# An antibody Fv against a RelE/ParE family toxin

Our target is a type II toxin-antitoxin system toxin of the RelE/ParE family, from Acidobacteriota: MKQIRFDPNVPAEVRSIGQQTALQILTALHRYAETGVGSVKPLSGEFEGLLRLRVGNYRVLFDETEDTITVHRVLDRKDAYR

Our starting binder is an antibody Fv, with a heavy and a light chain: VH: QVQLQESGPGLVAPSQSLSITCTVSGFSLRTYAVNWVRQPPGKGLEWLGMIARSGKTYYNSALKSRLSISKDNSKSQVFLKMNSLHTDDTARYYCARMDLGAFDYWGQGTTLTVSS VL: DIVLTQSPASLSASVGETVTITCRASGNIDDNLAWYQQKQGKSPQLLVYSADRLADGVPSRFSGSGSGTQYSLKINSLQPEDFGSYYCQHSDDSSITFGGGTKLEIK

The two are predicted to dock like this:
Amino acid sequence: MKQIRFDPNVPAEVRSIGQQTALQILTALHRYAETGVGSVKPLSGEFEGLLRLRVGNYRVLFDETEDTITVHRVLDRKDAYR
Amino acid sequence: QVQLQESGPGLVAPSQSLSITCTVSGFSLRTYAVNWVRQPPGKGLEWLGMIARSGKTYYNSALKSRLSISKDNSKSQVFLKMNSLHTDDTARYYCARMDLGAFDYWGQGTTLTVSS
Amino acid sequence: DIVLTQSPASLSASVGETVTITCRASGNIDDNLAWYQQKQGKSPQLLVYSADRLADGVPSRFSGSGSGTQYSLKINSLQPEDFGSYYCQHSDDSSITFGGGTKLEIK
Repeated sequence: MKQIRFDPNVPAEVRSIGQQTALQILTALHRYAETGVGSVKPLSGEFEGLLRLRVGNYRVLFDETEDTITVHRVLDRKDAYR
Repeated sequence: QVQLQESGPGLVAPSQSLSITCTVSGFSLRTYAVNWVRQPPGKGLEWLGMIARSGKTYYNSALKSRLSISKDNSKSQVFLKMNSLHTDDTARYYCARMDLGAFDYWGQGTTLTVSS
Repeated sequence: DIVLTQSPASLSASVGETVTITCRASGNIDDNLAWYQQKQGKSPQLLVYSADRLADGVPSRFSGSGSGTQYSLKINSLQPEDFGSYYCQHSDDSSITFGGGTKLEIK
């Protein structure tokens, strides 16, 4: 399983989400780190090099190396890509 | 240079068990999940199961009671076992590497015939 | 579990024509859909992943589209090597599903 790191702002973003939904997001992220399966799409243009994991109304923006996933943002759908 | 190759017994009698080995090269089983897929003659593709990077396994719910997937990371091998074979299990069996939810590299497949 | 319904099950077309194959999911699959080509006697080959991303080496006459529950593979200007079977595939966190397949034959 790949190591998951959060950028400094991400823990606060996750804490601002209701507990049930935050758990769903973290569970989906963990499964992706373990299996490579999830609603993941490569981004392009100004977000080149990033990936997006979709979990309900939320988007997890991250990048991925051979051994590490670095989460940059966890955003509501309406705020994504801003 | 990514390659997967299946090897298996070819012909097996009903009610017996199947073992197929997938040997991989050009990538690490610690980095990529591997999936098993079968195709009966003249029919479509059926997913059998997956072994994740961590070694956790997932199975097609209809076949779960008869399937077991395991691996040996150091030997670059993934193993499929299937018990209680029926003639309906006659198919070509593939292993495939998963990336971004899709199967980007496939083995050539090995044919299993289940017959008396 | 998600069920994928491909249509048509088979079609005949001539070289140079444009064809579209559809894949409908029983629930929202969030663009987690891939397309494969399988020529007779060969292993499947990945064409499209993440609904609309072309795999490396795939000619630009192939394109994927769709969202939610409705997805399509379009093949512009068919070539002789494009005849064969096509499958859609969805994966979620713990299961993978294939569509029933579409056989594309030369007219």

The site runs from the end of a target helix, around E34 and T35, through a loop spanning G36 to S39, into a strand carrying V40, K41 and P42. Broadly, the heavy chain faces the helix end, while the light chain faces the strand and the target's R54. Numbering is sequential along each chain.

Every structure and outcome here is computed, and no affinity has been measured. Each round edits the best design so far, the incumbent, and is judged against it.

## The helix end and the edges of the site

We begin with heavy A52S/light D30S, and our model suggests that the pair greatly enhances recognition of the target. Heavy A52, in CDR-H2, simply rests against the target's T35. Serine adds a hydroxyl that hydrogen-bonds to the target's E34, and neighbouring heavy S54 gains a backbone hydrogen bond to that same glutamate. In CDR-L1, light 30 gives up a salt bridge to the target's R54 and gains a backbone hydrogen bond to its S39. We cannot divide the credit, but both edits go forward in the new incumbent.

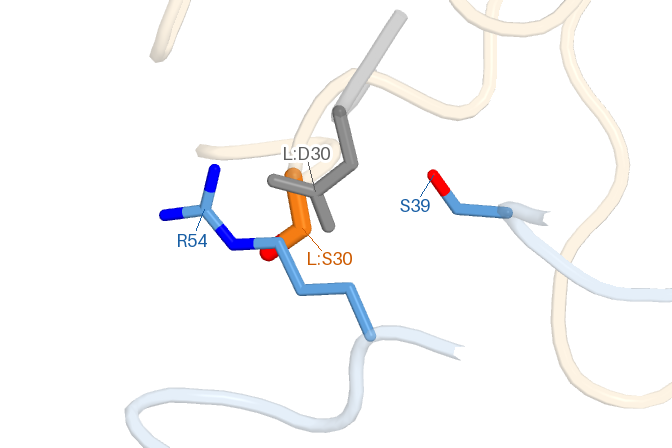
Light D30S beside target S39 and R54, with the old side chain gray, the new one orange and the target's residues blue. Throughout, dashed lines are the polar contacts of just the one model drawn; some don't hold up in repeat predictions, and the text doesn't count them.

With heavy T31S, the binder is predicted to grip the target about the same. This CDR-H1 threonine leans on the target's E66, and serine hydrogen-bonds to it instead. Both are small and carry a hydroxyl, so the trade may simply be even. The incumbent stays.

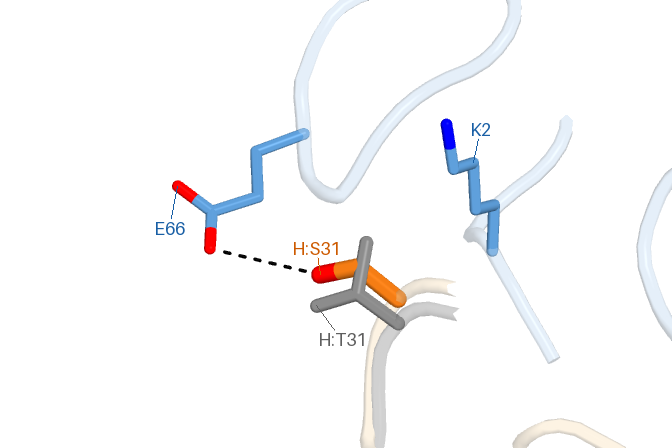
Heavy T31S with target K2 and E66.

The binder bearing heavy S54Q/light S30G is expected to stick far worse than the incumbent. Heavy S54 makes hydrogen bonds to the target's E34, and light S30 touches its S39 and R54. Glutamine lengthens the first side chain, while glycine removes the second and loosens the backbone. The model finds no reliable placement for this variant, so we have no new contacts to read, and we keep both serines.

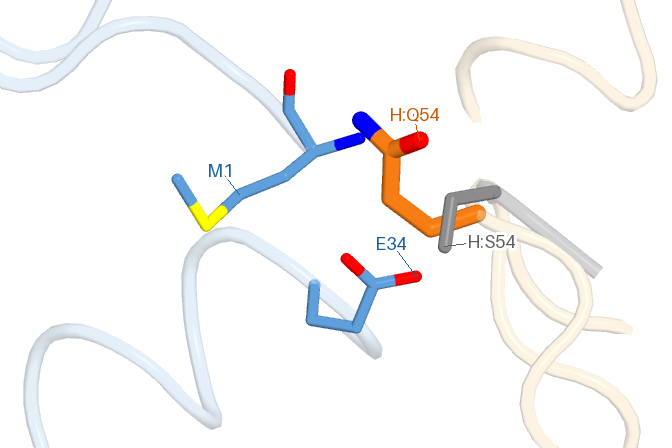
Heavy S54Q near target M1 and E34, with the variant laid onto the earlier design's pose.

## The central loop and its flanks

Under light N32T/S50Q, interaction with the target is predicted to be favoured. Light S50, in CDR-L2, hydrogen-bonds to the backbone of the target's V40 and touches K41. The longer glutamine bonds to the backbone of both G38 and V40 and lies along S39, V40 and K41. An amide can donate and accept hydrogen bonds, which suits exposed backbone.

Meanwhile, light 32 in CDR-L1 keeps its contact with the target's S39 but lets go of G38. Heavy L100 now meets the target's Y32, and heavy M50 leaves its V37. The glutamine's reach is an appealing explanation, though the edits are not separated. This pair becomes part of the incumbent.

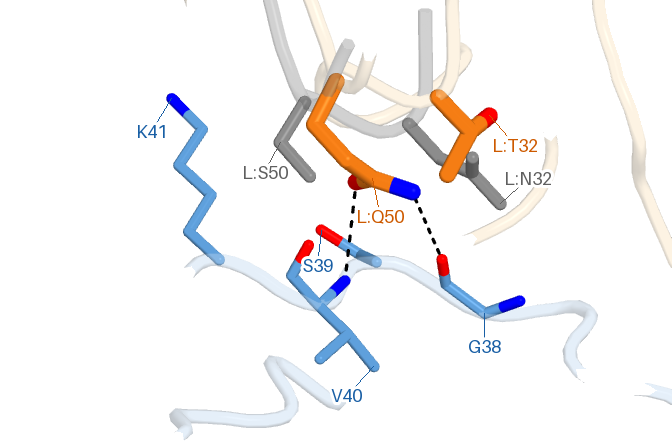
Light S50Q and N32T with target G38, S39, V40 and K41.

Once heavy R53G/light T32M is made, the binder is expected to grip far more loosely. Heavy R53, in CDR-H2, lies against the target's M1, K2 and E34 and hydrogen-bonds to the backbone at A33 and E34. Glycine strips away that long side chain, while methionine adds bulk where light T32 meets the target's S39. Either could be costly, but no dependable pose emerges to tell us. We drop both.

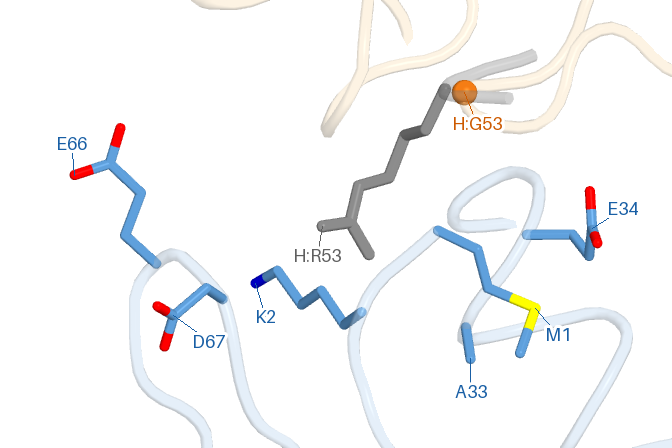
Heavy R53G with target M1, K2, A33, E34, E66 and D67.

Our model suggests that light D52E strongly hinders recognition. This CDR-L2 aspartate forms a salt bridge with the target's K41, and so does the glutamate, which is just one methylene longer. The contacts do not explain the loss. We keep the aspartate, and note that preserving a charge pair does not guarantee the same outcome.

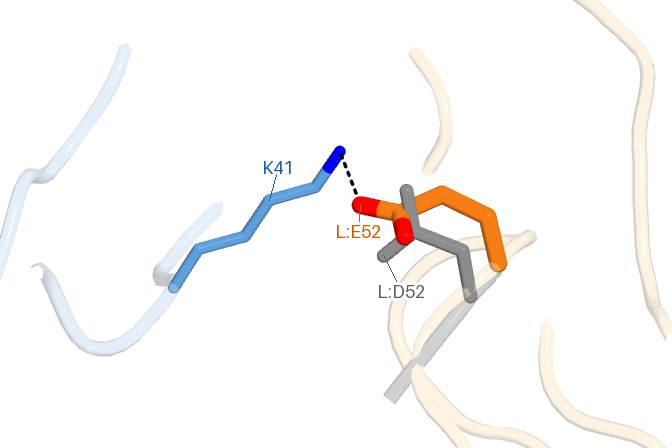
Light D52E with target K41.

With heavy S52A/light S30D, the binder is predicted to grip far worse. This reverses our opening edits. Alanine loses the hydrogen bond to the target's E34 and only grazes E34 and T35, and heavy S54 loses its backbone bond to E34 too. Light D30 keeps its backbone bonds to the target's S39 and R54 and adds a salt bridge with R54. Since the visible losses are on the heavy side, I suspect the bonding around E34 matters more than that salt bridge. The serines stay.

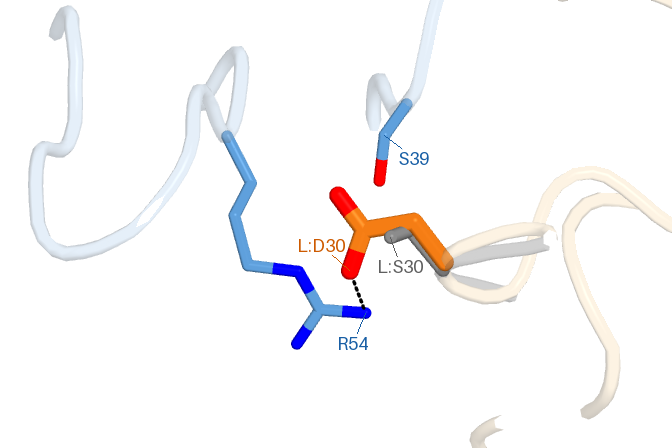
Light S30D with target S39 and R54.

Heavy T31S comes up again, now on the updated incumbent, and the binder bearing it is expected to stick about as well. As before, resting against the target's E66 gives way to a hydrogen bond with it. The position seems to accept either residue, and we keep threonine.

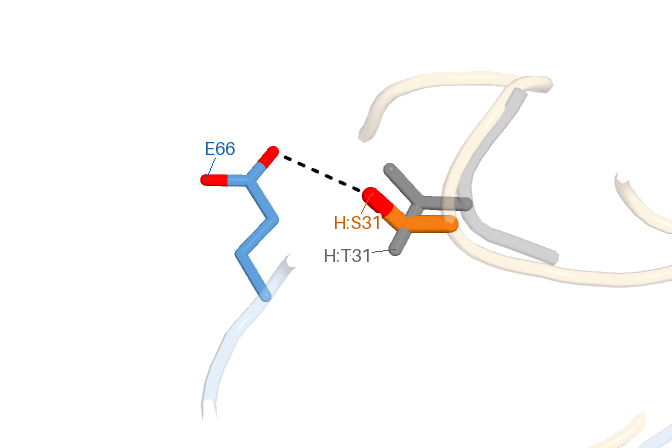
Heavy T31S with target E66.

Under light S30D/R53N, the modelled interaction is disfavoured. This time light D30 forms no salt bridge, and keeps only its backbone bond to the target's S39. Light R53, in CDR-L2, lies along the target's K41 and hydrogen-bonds to the backbone of P42, whereas the shorter asparagine merely touches P42. Removing a positive charge beside a lysine sounds helpful, but the arginine's reach may be worth more. Both positions lose a contact, so the cause stays open, and neither edit is kept.

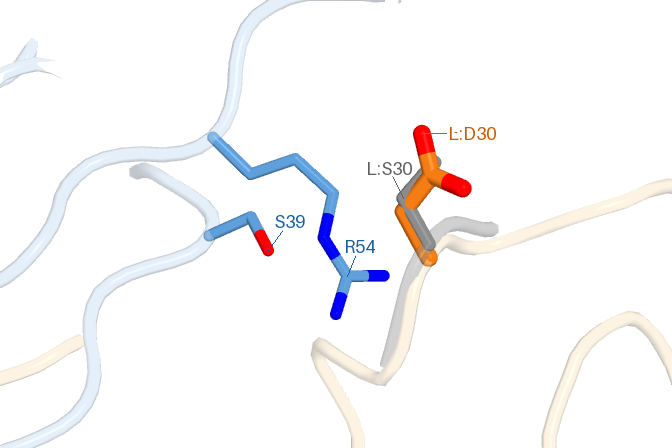
Light S30D with target S39 and R54.

## CDR-H2 and CDR-L3

Once heavy R53Y is made, the predicted grip is far looser than the incumbent's. Tyrosine still finds partners: it lies against the target's K2, A33, E34 and T35 and hydrogen-bonds to the backbone of G36. But the arginine's bonds to the backbone at A33 and E34 are gone. Heavy A33 also leaves the target's T35, while heavy M98 picks up its V37. A rigid ring probably disturbs the fit at the helix end in a way the flexible arginine does not. Arginine stays.

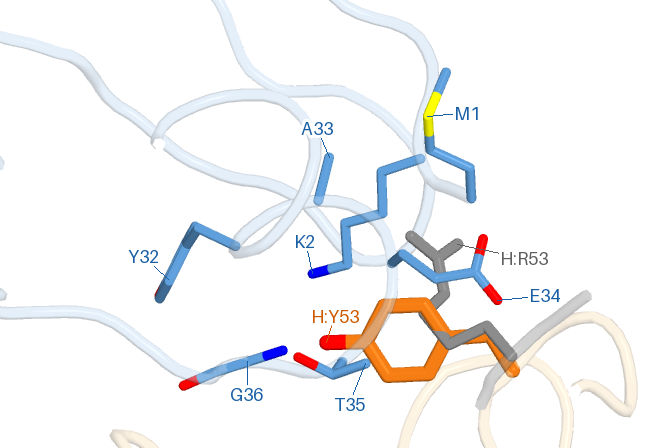
Heavy R53Y with target M1, K2, Y32, A33, E34, T35 and G36.

Our model suggests that light S91M/D92I greatly hinders recognition. In CDR-L3, light S91 sits against the target's V37, and light D92 just brushes it. Larger hydrophobic residues might seem natural beside a valine, yet the binder shifts. Methionine ends up grazing the target's G45 and E46, isoleucine has no lasting partner, and the heavy chain loses contacts with the target's T35 and E66. There may be too little room beside the loop. We discard the pair.

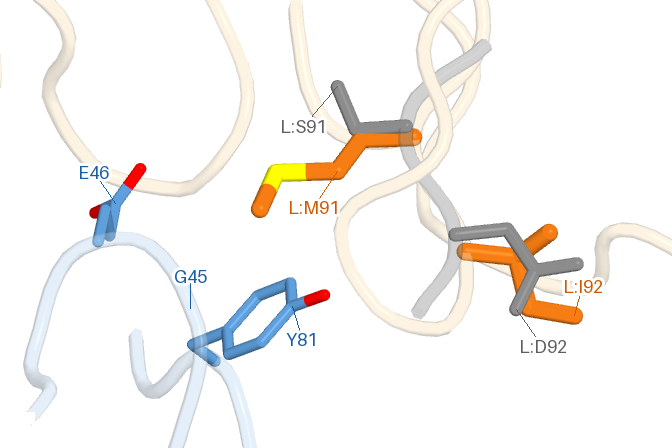
Light S91M/D92I with target G45, E46 and Y81, the old binder laid onto the new pose.

With heavy S52Y, the binder is expected to grip far worse. The serine's hydrogen bond to the target's E34 disappears, and the binder adopts another pose, with tyrosine against the target's G45 and E46. Tyrosine has a hydroxyl too, but at the end of a large ring that presumably cannot fit where serine does. The incumbent stands.

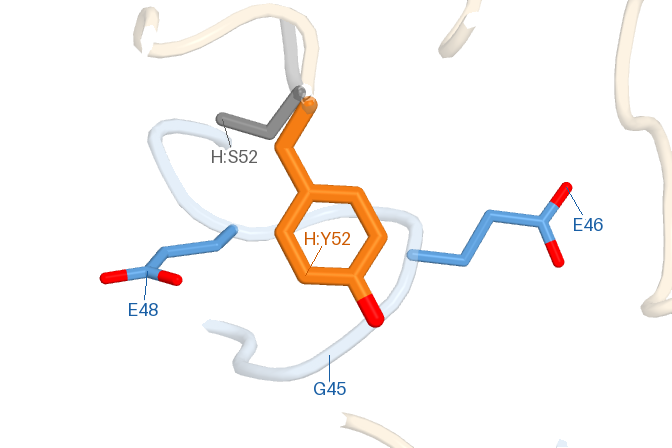
Heavy S52Y with target G45, E46 and E48, the old binder laid onto the new pose.

The binder bearing light Q50N/S91I is predicted to stick far worse than the incumbent. Asparagine shortens the amide that reaches the backbone of the target's G38 and V40, and isoleucine puts a branched side chain beside its V37. Lost reach and crowding are both plausible, but the model cannot place this variant with confidence. Neither edit goes forward.

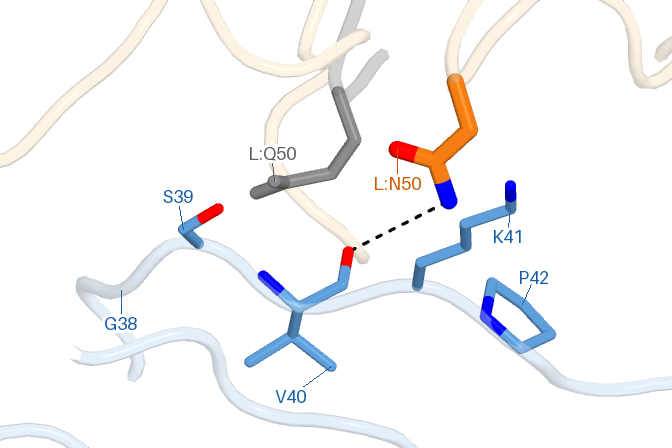
Light Q50N with target G38, S39, V40, K41 and P42.

Under light D92S, the computed interaction is favoured. The aspartate only skims the target's V37, and serine only skims R31 and V37, so look at the neighbours. Light S91 gains a backbone-to-backbone hydrogen bond with the target's G38, and light T32 now touches G38 too, although light D93 loses a salt bridge to the target's R31. A smaller, uncharged residue probably lets CDR-L3 settle against the loop. This is our new incumbent.

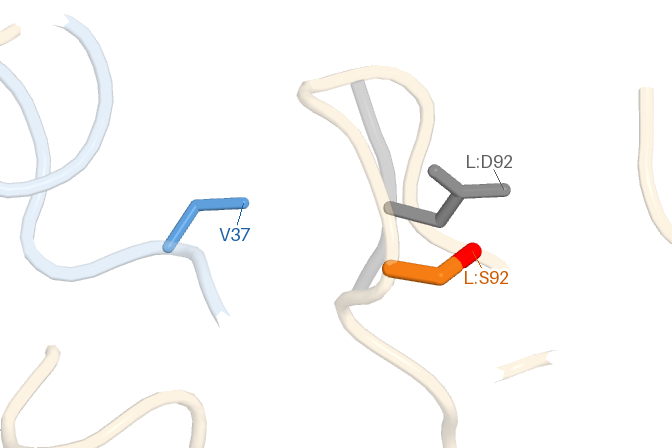
Light D92S with target V37.

Once heavy S52R is made, the binder is expected to grip more loosely. Arginine might seem a good partner for the target's E34, but the serine's bond there is lost and the pose changes. The arginine instead forms a salt bridge with the target's E48 and hydrogen-bonds to the backbone of G45. As with tyrosine, size is the likely problem, and we retain serine.

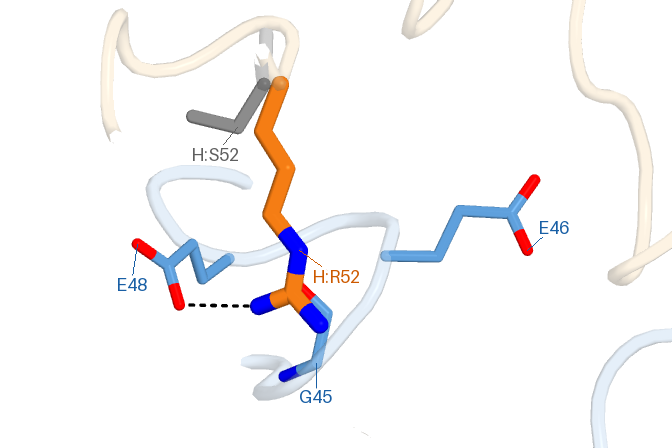
Heavy S52R with target G45, E46 and E48, the old binder laid onto the new pose.

Our model suggests that heavy Y58N/light D93R strongly hinders recognition. Heavy Y58, in CDR-H2, rests against the target's T35, while asparagine makes no stable contact. Light 93, in CDR-L3, reverses its charge but only brushes the target's V37 either way. The contacts of light T32 and S91 with the target's G38 also vanish. Either edit could be responsible, and we keep neither.

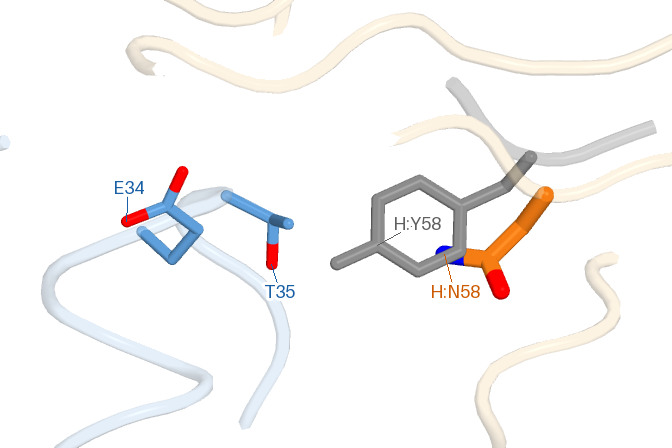
Heavy Y58N with target E34 and T35.

## The whole interface

The best design overall carries heavy A52S and light D30S/N32T/S50Q/D92S. It is predicted to bind far better than the start, with a confidently modelled interface.

Its sequence is: VH: QVQLQESGPGLVAPSQSLSITCTVSGFSLRTYAVNWVRQPPGKGLEWLGMISRSGKTYYNSALKSRLSISKDNSKSQVFLKMNSLHTDDTARYYCARMDLGAFDYWGQGTTLTVSS VL: DIVLTQSPASLSASVGETVTITCRASGNISDTLAWYQQKQGKSPQLLVYQADRLADGVPSRFSGSGSGTQYSLKINSLQPEDFGSYYCQHSSDSSITFGGGTKLEIK

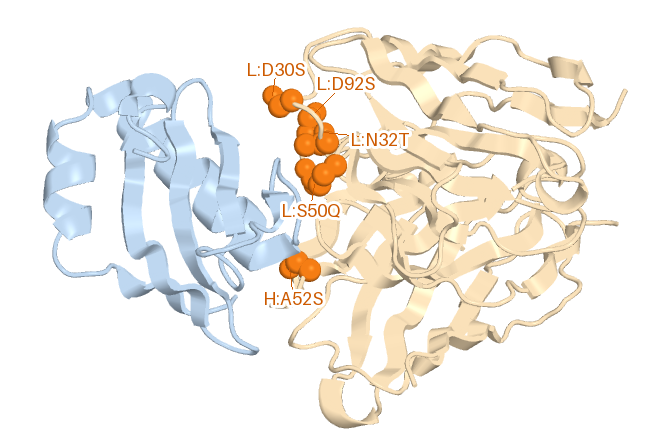
The whole final complex, with the target pale blue, the binder pale orange and the side chains that differ from the start as orange spheres.

So what does this target want? At the helix end, the predictions favour small hydroxyl side chains at heavy 52 and 54, hydrogen-bonding to the target's E34, with a long, flexible arginine between them. Heavy A33, M50 and Y58 cover the target's T35. At the edge, heavy 31 accepts threonine or serine.

Along the loop and strand, they favour bonds to the target's backbone: glutamine at light 50 reaching G38 and V40, arginine at light 53 reaching P42, and small residues at light 30, 32, 91 and 92 lying near the loop. Aspartates at light 31 and 52 pair with the target's K41, and light D31 also pairs with its R54. Many of these preferences rest on paired edits, and light D31 is never varied.

The predictions argue against bulk at heavy 52, tyrosine at heavy 53, glutamate at light 52 and, less certainly, large hydrophobic residues at light 91 and 92. They also caution against chasing salt bridges, since a close fit with hydrogen bonds around the target's E34 and central loop appears to count for more.